Researcher: An exposed phenylalanine lies among the aromatic rings of this site on the target, a DUF2935 domain-containing protein from Bacteroidota.

The target sequence is MLKIHTINSGANPENNKPRIKSLPGEEMIQSWMDEVLFWQEEIFFYNRFLTMGLGNVPHELRPEIDQLSQEFESYHAEIIPAFIKSMEELMNREEIEAEVSQAVVGKLHKHRSNLRALKMRLFPLFSELFHCEIR

The starting minibinder, 63 residues long, is SEKEAILHAVLAFLKWLKEFGFSDNLIEKVRDKALELIDKGYDEDEIIRRLVEVMKEVGKEEQ

Here is the predicted structure of the unmutated complex.
Amino acid sequence: MLKIHTINSGANPENNKPRIKSLPGEEMIQSWMDEVLFWQEEIFFYNRFLTMGLGNVPHELRPEIDQLSQEFESYHAEIIPAFIKSMEELMNREEIEAEVSQAVVGKLHKHRSNLRALKMRLFPLFSELFHCEIR
Amino acid sequence: SEKEAILHAVLAFLKWLKEFGFSDNLIEKVRDKALELIDKGYDEDEIIRRLVEVMKEVGKEEQ
């Protein structure tokens, strides 16, 4: 009887997620991953801080707080995990085209700028929510 | 580690509080409470809840 030989039987063991290496720029991608993972921790912290502070929110602030919390949640639950996954897929590849690398850098720049803008809206709200003075 | 991740987030929070001009008294109280709770092994949600209380207490003092 003919033995069935799968094309992938020797090439893709289930434990195939060691530290990725062998590609030019692997250290660069890892550095990008580290920054994005840091964003994830920071965003979770800010969103929890904001939502736990809502007990006695002035009604006039509620719409902005809800919008800001929704934007942080979108980043935490959807945008950052998808970005991390795309970078992990790049680390598994033997070669990365320059256009792909440039697209990742573009996304990093865009998200870094957007997250900074969210923080610029967030911290004045903390002053208003908690009645803590800003100098 | 989990403690390291929480500490990283707290340090970022303190940096931004300073950059936005929150009082040194607030920053010190948030820092001291956060470090105490991290050292004692509290989970992140409980740490955040208690830091919210610190912010509220300092805010009342500053009014």
């Amino acid at each position: 009887m003919l033995k069935i030989h799968t094309i992938n039987s020797g090439a893709n063991p289930e434990n195939n997620k060691p530290r990725i290496k062998s590609l030019p720029g692997e250290e660069m991608i890892q550095s990008w991953m580290d920054e994005v993972l840091f964003w994830q921790e920071e965003i979770f912290f800010y969103n929890r801080f904001l939502t736990m502070g809502l007990g006695n929110v002035p009604h006039e602030l509620r719409p902005e707080i809800d919008q800001l919390s929704q934007e942080f949640e979108s980043y935490h639950a959807e945008i950052i995990p998808a970005f991390i996954k795309s970078m992990e897929e790049l680390m598994n590849r033997e070669e990365i085209e320059a256009e792909v690398s440039q697209a990742v850098v573009g996304k990093l720049h865009k998200h870094r700028s957007n997250l900074r803008a969210l923080k610029m809206r967030l911290f004045p709200l903390f002053s208003e929510l908690f009645h803590c003075e800003i100098r | 580690s989990e403690k390291e991740a929480i500490l990283h987030a707290v340090l970022a929070f303190l940096k931004w509080l300073k950059e936005f001009g929150f009082s040194d008294n607030l920053i010190e109280k948030v820092r001291d409470k956060a470090l105490e709770l991290i050292d004692k092994g509290y989970d992140e949600d409980e740490i955040i809840r208690r830091l919210v209380e610190v912010m509220k207490e300092v805010g009342k003092e500053e009014q």

How do they meet?

Modeller: That ring, target Phe123, is surrounded by binder Phe13, Trp16, Leu17, Phe20 and Phe22. The binder's third helix covers target Phe45, Phe49 and Phe130. All the structures and outcomes here come from computation, with no experimental test behind them. Substitutions are always in the binder, and each round is compared with the template, the best design so far.

Researcher: The first round combines Ala9Tyr and Phe13Trp. Ala9 touches target Phe45, and Phe13 sits among target Phe45, Tyr46, Phe49, Phe123 and Phe126.

Modeller: The calculation strongly disfavors the pair. Trp13 keeps those partners and Tyr9 adds target Glu41, but binder Ala5, Val10 and Ala12 lose contacts. The extra bulk may prop the first helix away.

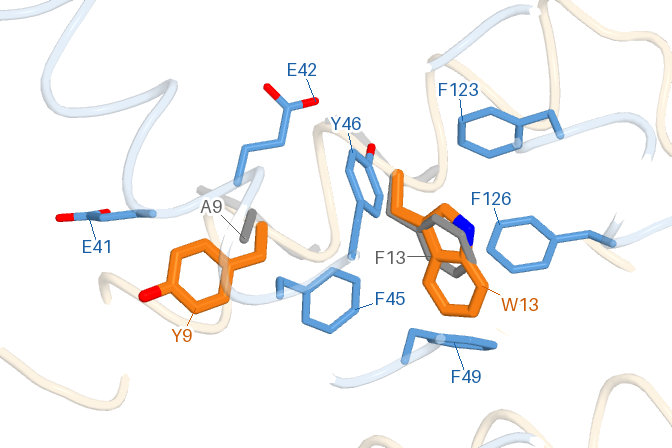
Phe13Trp and Ala9Tyr near target Phe45, Phe49 and Phe123, with old side chains gray, new ones orange and target residues blue. Each close-up shows one of several predicted models, with close polar atoms joined by dashes; some don't hold up in repeat predictions, and the text doesn't count them.

Researcher: What about Ala9Met, Phe20Trp, Phe22Asn and Glu44Ile? Ala9 meets target Phe45, and Phe20 covers Met120, Phe123 and Pro124. Loop residue Phe22 contacts target Phe123, Phe126, Ser127, Cys132 and Ile134, while Glu44 touches Phe44 near Glu41.

Modeller: Computed binding drops sharply. Met9 and Ile44 touch target Phe45, but Trp20 loses Pro124. Asn22 hydrogen-bonds to the target's Arg135 backbone and leaves both phenylalanines, plausibly a poor trade for burying a ring.

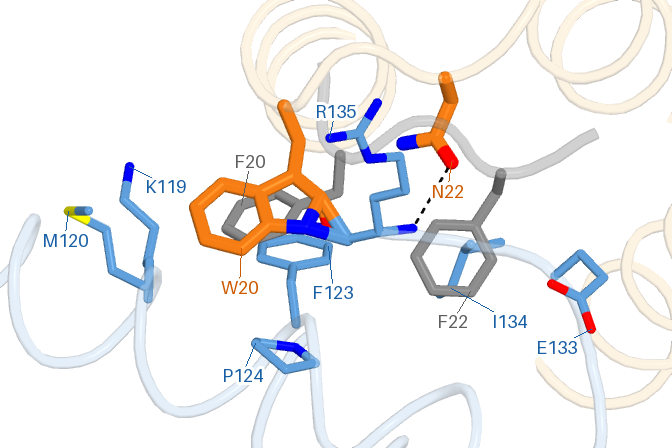
Phe20Trp and Phe22Asn beside target Met120, Phe123, Ile134 and Arg135.

Researcher: Next come Phe22Arg, Glu44Pro, Leu51Lys and Gln63Met. Phe22 and Glu44 start as before, Leu51 rests on target Phe45 and Phe49, and Gln63 on His131.

Modeller: Binding is predicted to weaken greatly, with no reliable placement of the binder. Charges in oily surroundings and a proline in a helix are all possible causes.

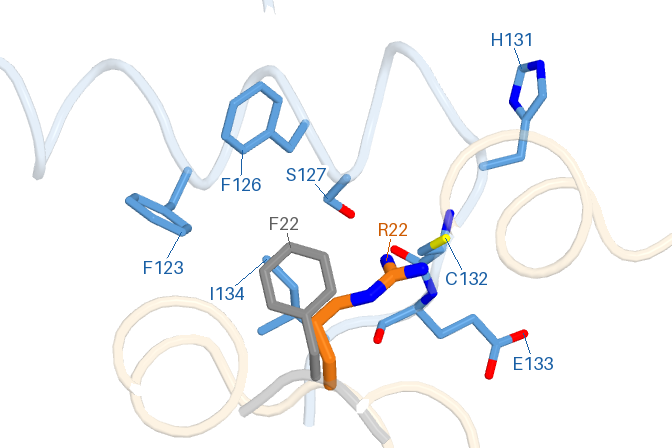
Phe22Arg, overlaid on the template's pose, near target Phe123, Phe126 and Ile134.

Researcher: And His8Trp, Leu26Ala, Asp45Ile and Arg49Ile? His8 touches target Phe38 and Leu26 touches Cys132. Asp45 forms a salt bridge with target Arg48 and contacts Met52, which Arg49 only grazes.

Modeller: They are heavily disfavored by the calculation, and the pose is uncertain. Isoleucine cannot form that salt bridge, though any of the substitutions could be responsible.

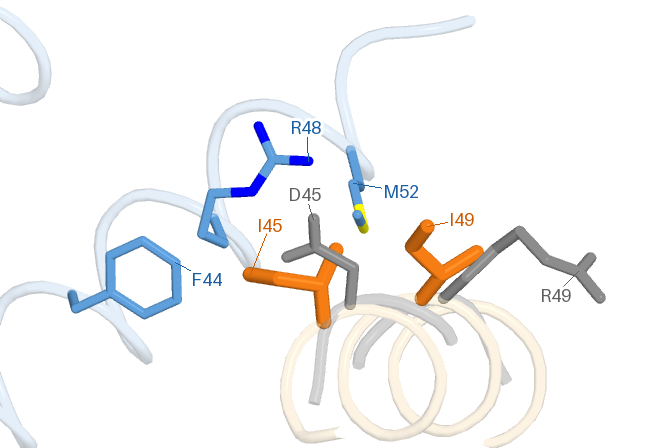
Asp45Ile and Arg49Ile, overlaid on the template's pose, near target Arg48 and Met52.

Researcher: Phe13Tyr adds a hydroxyl within the target's aromatic cluster, and Asp45Gln neutralizes the partner of target Arg48. What follows?

Modeller: The variant is predicted to bind much more weakly. Tyr13 keeps the same neighbors, while Gln45 retains target Met52 without the salt bridge. Burying a hydroxyl, losing the charge pair, or both could explain it.

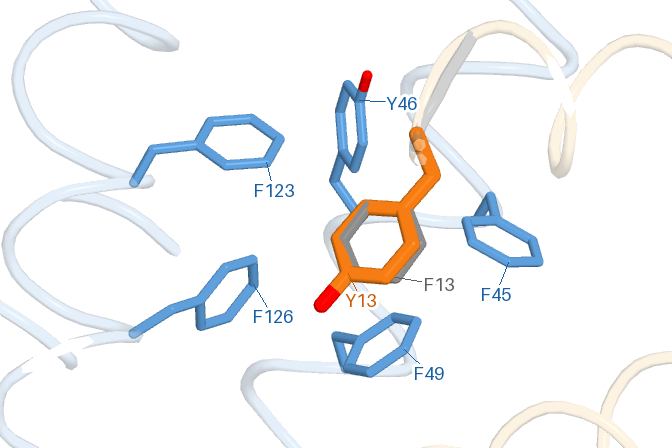
Phe13Tyr among target Phe45, Tyr46, Phe49, Phe123 and Phe126.

Researcher: Phe13Tyr returns in that cluster with Leu17Phe, Gly59Phe and Glu62Asp. Leu17 touches target Phe123, Gly59 skims Phe130, His131 and Cys132, and Glu62 hydrogen-bonds to the Glu133 backbone.

Modeller: Computed binding goes far down, leaving no trustworthy pose. The added rings may overcrowd the interface.

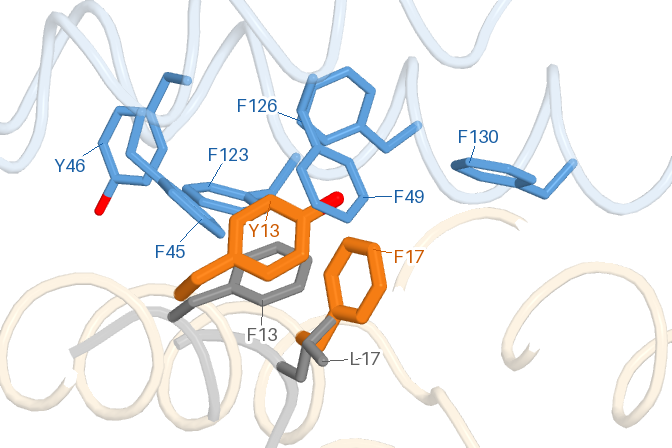
Phe13Tyr and Leu17Phe near target Phe49, Phe123 and Phe126.

Researcher: How do Leu51Ile and Gln63Arg fare? Leu51 lies against target Phe45 and Phe49, and Gln63 against His131.

Modeller: The calculation favors them, and this becomes the template. Ile51 keeps target Phe49, and Arg63 adds a hydrogen bond to His131. Binder His8 now hydrogen-bonds to target Glu41, and binder Glu44 no longer sits close to that like charge. These polar adjustments may help, but neither substitution can be credited alone.

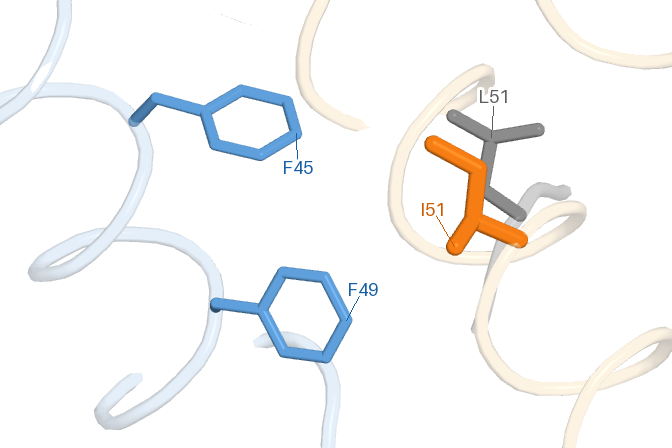
Leu51Ile beside target Phe45 and Phe49.

Researcher: Now take Leu17Asn, Phe20Leu, Val52Ile and Lys56Arg. Leu17 and Phe20 share target Phe123, with Phe20 also reaching Lys119, Met120 and Pro124. Val52 touches target Phe49 and Phe130, and Lys56 touches Phe130.

Modeller: They are predicted to weaken binding severely, and no dependable pose emerges. Reduced hydrophobic cover over target Phe123 is one possible reason.

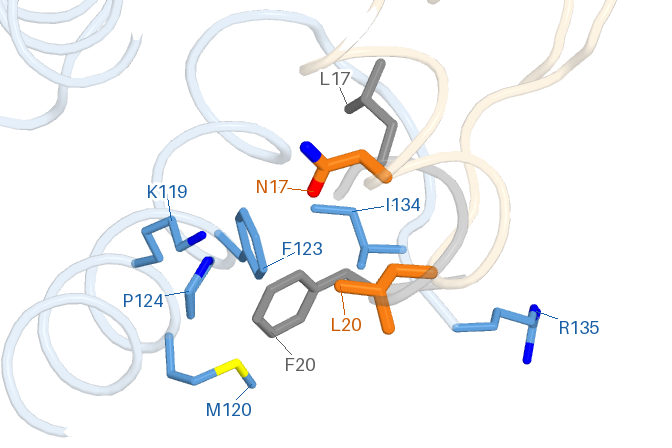
Phe20Leu and Leu17Asn near target Met120, Phe123 and Pro124.

Researcher: What of Ala5Gly, Phe13Ala, Ile48Ala and Glu62Tyr? Ala5 touches target Glu41, Phe13 fills the aromatic cluster, Ile48 contacts Phe45, Arg48, Phe49 and Met52, and Glu62 bonds to Glu133.

Modeller: Computed binding falls steeply. Gly5, Ala13 and Tyr62 hardly reach the target, and Ala48 keeps only its Phe45 and Arg48. Removing the ring at binder position 13 probably leaves a costly cavity.

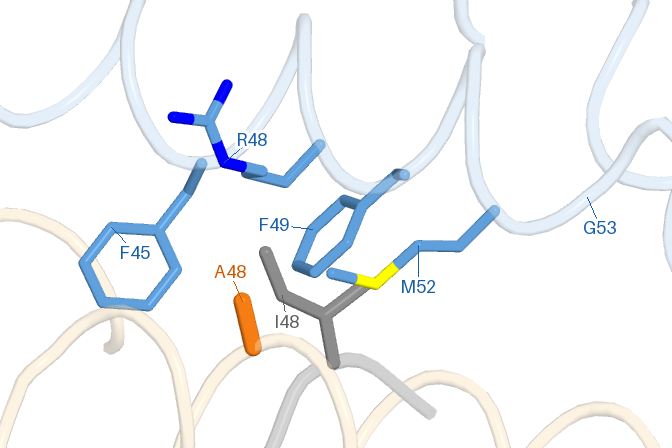
Ile48Ala near target Phe45, Arg48, Phe49 and Met52.

Researcher: Consider His8Tyr, Phe20Lys, Val54His and Met55Ile. His8 touches target Phe38 and bonds to Glu41, Phe20 covers the Phe123 patch, Val54 has no stable partner, and Met55 touches Phe130.

Modeller: The calculation disfavors this by a wide margin, and the binder shifts. Tyr8 loses the hydrogen bond, Ile55 keeps target Phe130, and neither Lys20 nor His54 holds a contact. Lysine likely suits that oily patch poorly, especially beside target Lys119.

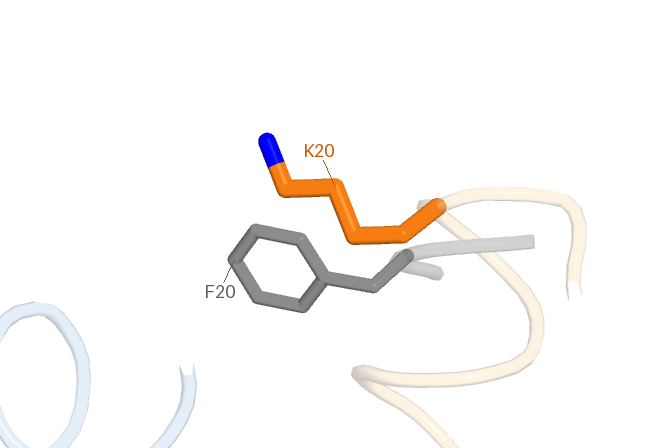
Phe20Lys, with the old binder overlaid on the new pose and no target residue near enough to draw.

Researcher: And Ile48Glu with Met55Val? Ile48 spans target Phe45, Arg48, Phe49 and Met52, while Met55 rests on Phe130.

Modeller: The design is predicted to bind far more weakly. Val55 touches target Phe49 and Phe130. Glu48 gains a salt bridge with target Arg48, but loses Phe49 and Met52 and approaches Glu41. Repulsion and partial burial of the charge may outweigh the bridge.

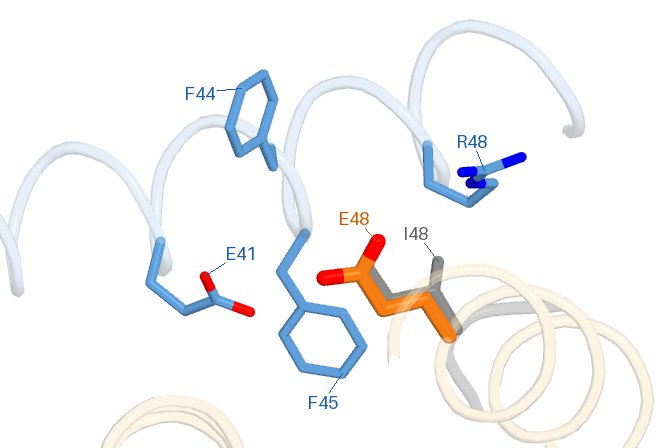
Ile48Glu near target Glu41, Phe45 and Arg48.

Researcher: The next round pairs Phe22Leu with Glu62Gln. Phe22 nestles between target Phe123, Phe126 and the loop carrying Cys132 and Ile134, and Glu62 bonds to the Glu133 backbone.

Modeller: Computed binding goes down. Gln62 preserves the hydrogen bond, whereas Leu22 merely brushes the target loop and misses both rings. That suggests hydrophobicity is not enough here without the reach of phenylalanine.

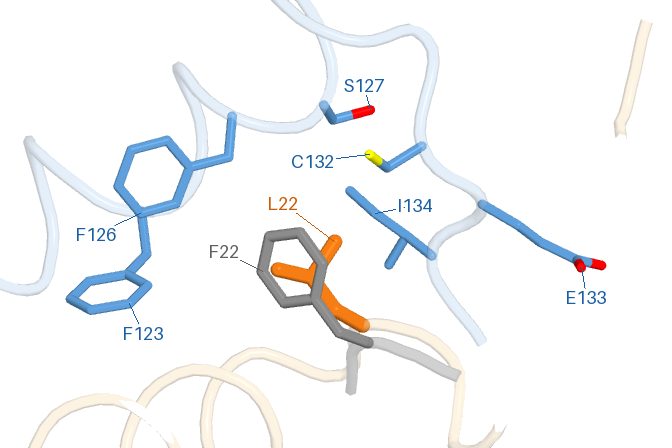
Phe22Leu near target Phe123, Phe126, Cys132 and Ile134.

Researcher: What about His8Asn, Ala9Gly, Glu44Ile and Ile48Ala? His8 contacts target Phe38 and Glu41, Ala9 touches Phe45, Glu44 touches Phe44 and Phe45, and Ile48 spans Phe45, Arg48, Phe49 and Met52.

Modeller: They are predicted to strengthen binding, and the variant becomes the template. Asn8 keeps the hydrogen bond to target Glu41, and Gly9 makes only glancing contact. Ile44 lies on target Phe44, Phe45 and Arg48, while Ala48 touches Phe49. Smaller side chains may let the helices settle as Ile44 takes over some packing. Glu44Ile and Ile48Ala each appeared in disfavored rounds, so the accompanying substitutions seem to matter.

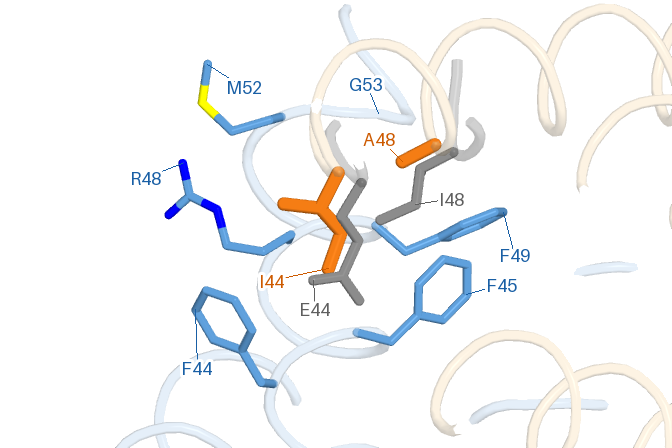
Ile48Ala and Glu44Ile beside target Phe44, Phe45, Arg48 and Phe49.

Researcher: Then come Leu17Ile and Val52Asp. Leu17 touches target Phe123, and Val52 contacts Phe49, Gly53, Leu54 and Phe130.

Modeller: This variant is predicted to bind more weakly. Ile17 has no lasting contact, and Asp52 hydrogen-bonds to the target's Gly55 backbone but loses Phe130. The new bond probably cannot repay the lost hydrophobic packing.

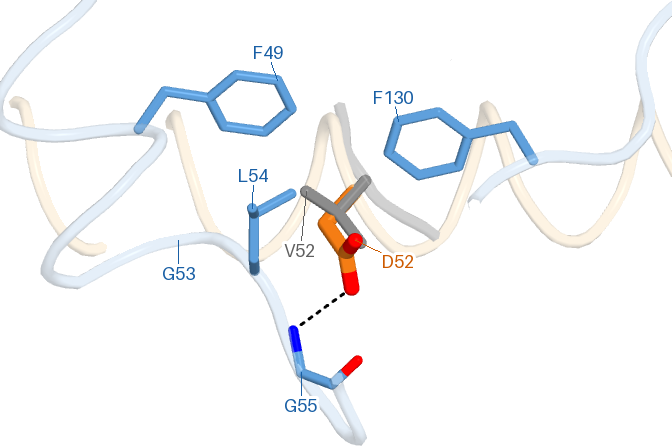
Val52Asp near target Phe49, Leu54, Gly55 and Phe130.

Researcher: How about Trp16Leu and Phe20Tyr? Trp16 hydrogen-bonds to target Glu42 and lies against Arg116, Lys119 and Phe123. Phe20 covers target Lys119, Met120, Phe123 and Pro124.

Modeller: The calculation strongly disfavors them, despite a new salt bridge from binder Glu19 to target Arg116. Leu16 touches only target Tyr46 and Lys119, and Tyr20 loses Pro124. Leucine lacks tryptophan's broad face and hydrogen-bond donor, which likely contributes.

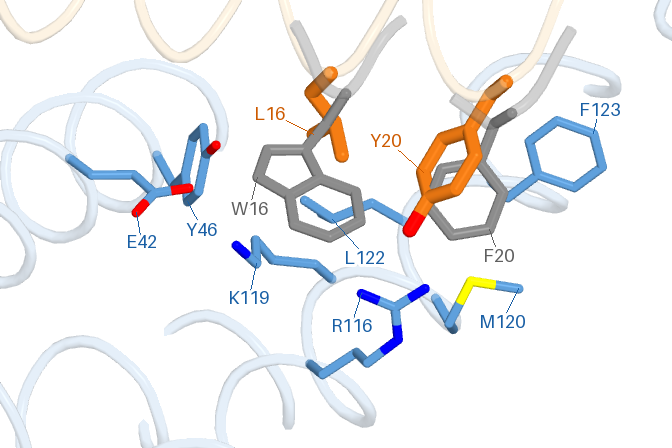
Phe20Tyr and Trp16Leu near target Glu42, Arg116, Lys119 and Phe123.

Researcher: Phe20Tyr appears on that patch again, with Asn8Leu, Ala12Arg and Glu62Asp. Asn8 bonds to target Glu41, Ala12 touches Phe38 and Glu42, and Glu62 bonds to Glu133.

Modeller: Computed binding is much lower. Leu8 and the shorter Asp62 lose those hydrogen bonds, and Tyr20 trades target Lys119 for Ile134. Arg12 pairs with target Glu42 but sits near Lys119, so repulsion may offset that gain.

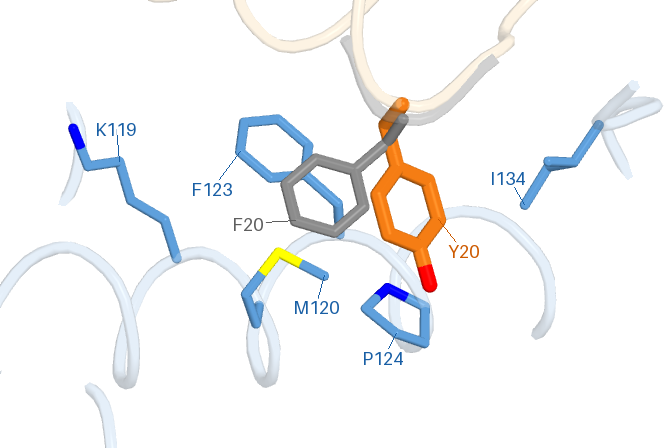
Phe20Tyr near target Met120, Phe123, Pro124 and Ile134.

Researcher: And Phe20Trp with Gly59Lys? Phe20 sits on the Phe123 patch, and Gly59 lightly touches target Phe130, His131 and Cys132.

Modeller: Binding is predicted to weaken drastically, and the binder cannot be placed with confidence. Both side chains grow, so crowding is plausible, but there are no reliable contacts to explain the result.

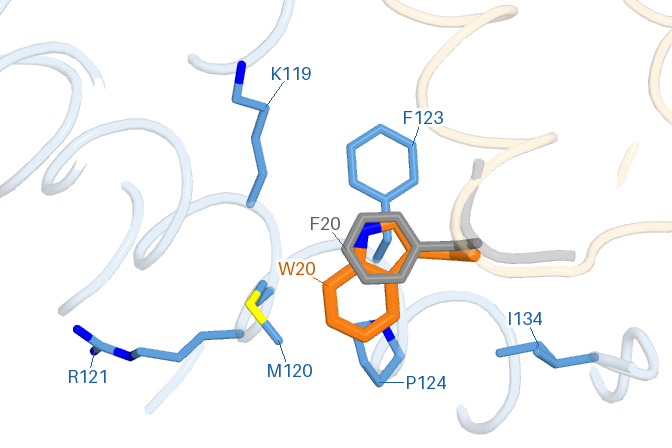
Phe20Trp, overlaid on the template's pose, near target Met120, Phe123 and Pro124.

Researcher: Which design comes out best overall?

Modeller: The template carrying His8Asn, Ala9Gly, Glu44Ile, Ile48Ala, Leu51Ile and Gln63Arg. It is predicted to bind more tightly than the start, with a confidently modelled interface.

Its sequence is SEKEAILNGVLAFLKWLKEFGFSDNLIEKVRDKALELIDKGYDIDEIARRIVEVMKEVGKEER

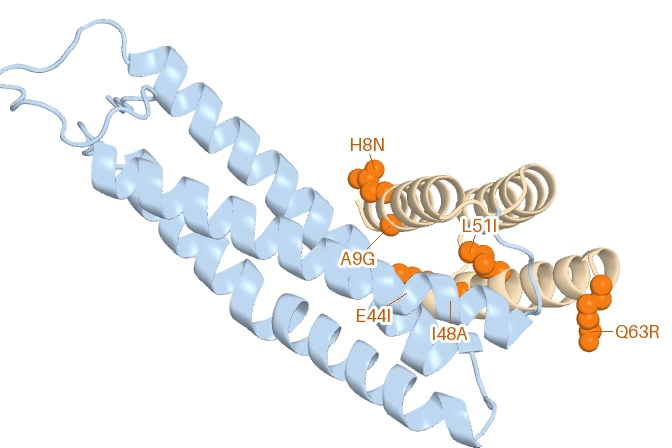
The final complex, with the target pale blue, the binder pale orange and side chains that differ from the start as orange spheres.

Researcher: What does this target want from a binder?

Modeller: The predictions favor closely fitted hydrophobic cover for its rings. Binder Phe13 fills the cluster between target Phe45 and Phe123, Trp16, Leu17, Phe20 and Phe22 enclose Phe123, and Val52 and Met55 cover Phe130. Around target Phe45 and Phe49, the favored combination has small residues at binder positions 9 and 48 and isoleucines at 44 and 51.

At the rim, the predictions favor polar partners: binder Asn8 for target Glu41, Trp16 for Glu42, Asp45 for Arg48, and Glu62 for the Glu133 backbone. Since substitutions always come in groups, individual preferences remain inferences. The calculations argue against bulk at binder positions 9 and 59, replacing the phenylalanines at 13, 20 and 22, and giving up hydrophobic packing for a charged side chain, even one that gains a salt bridge or hydrogen bond.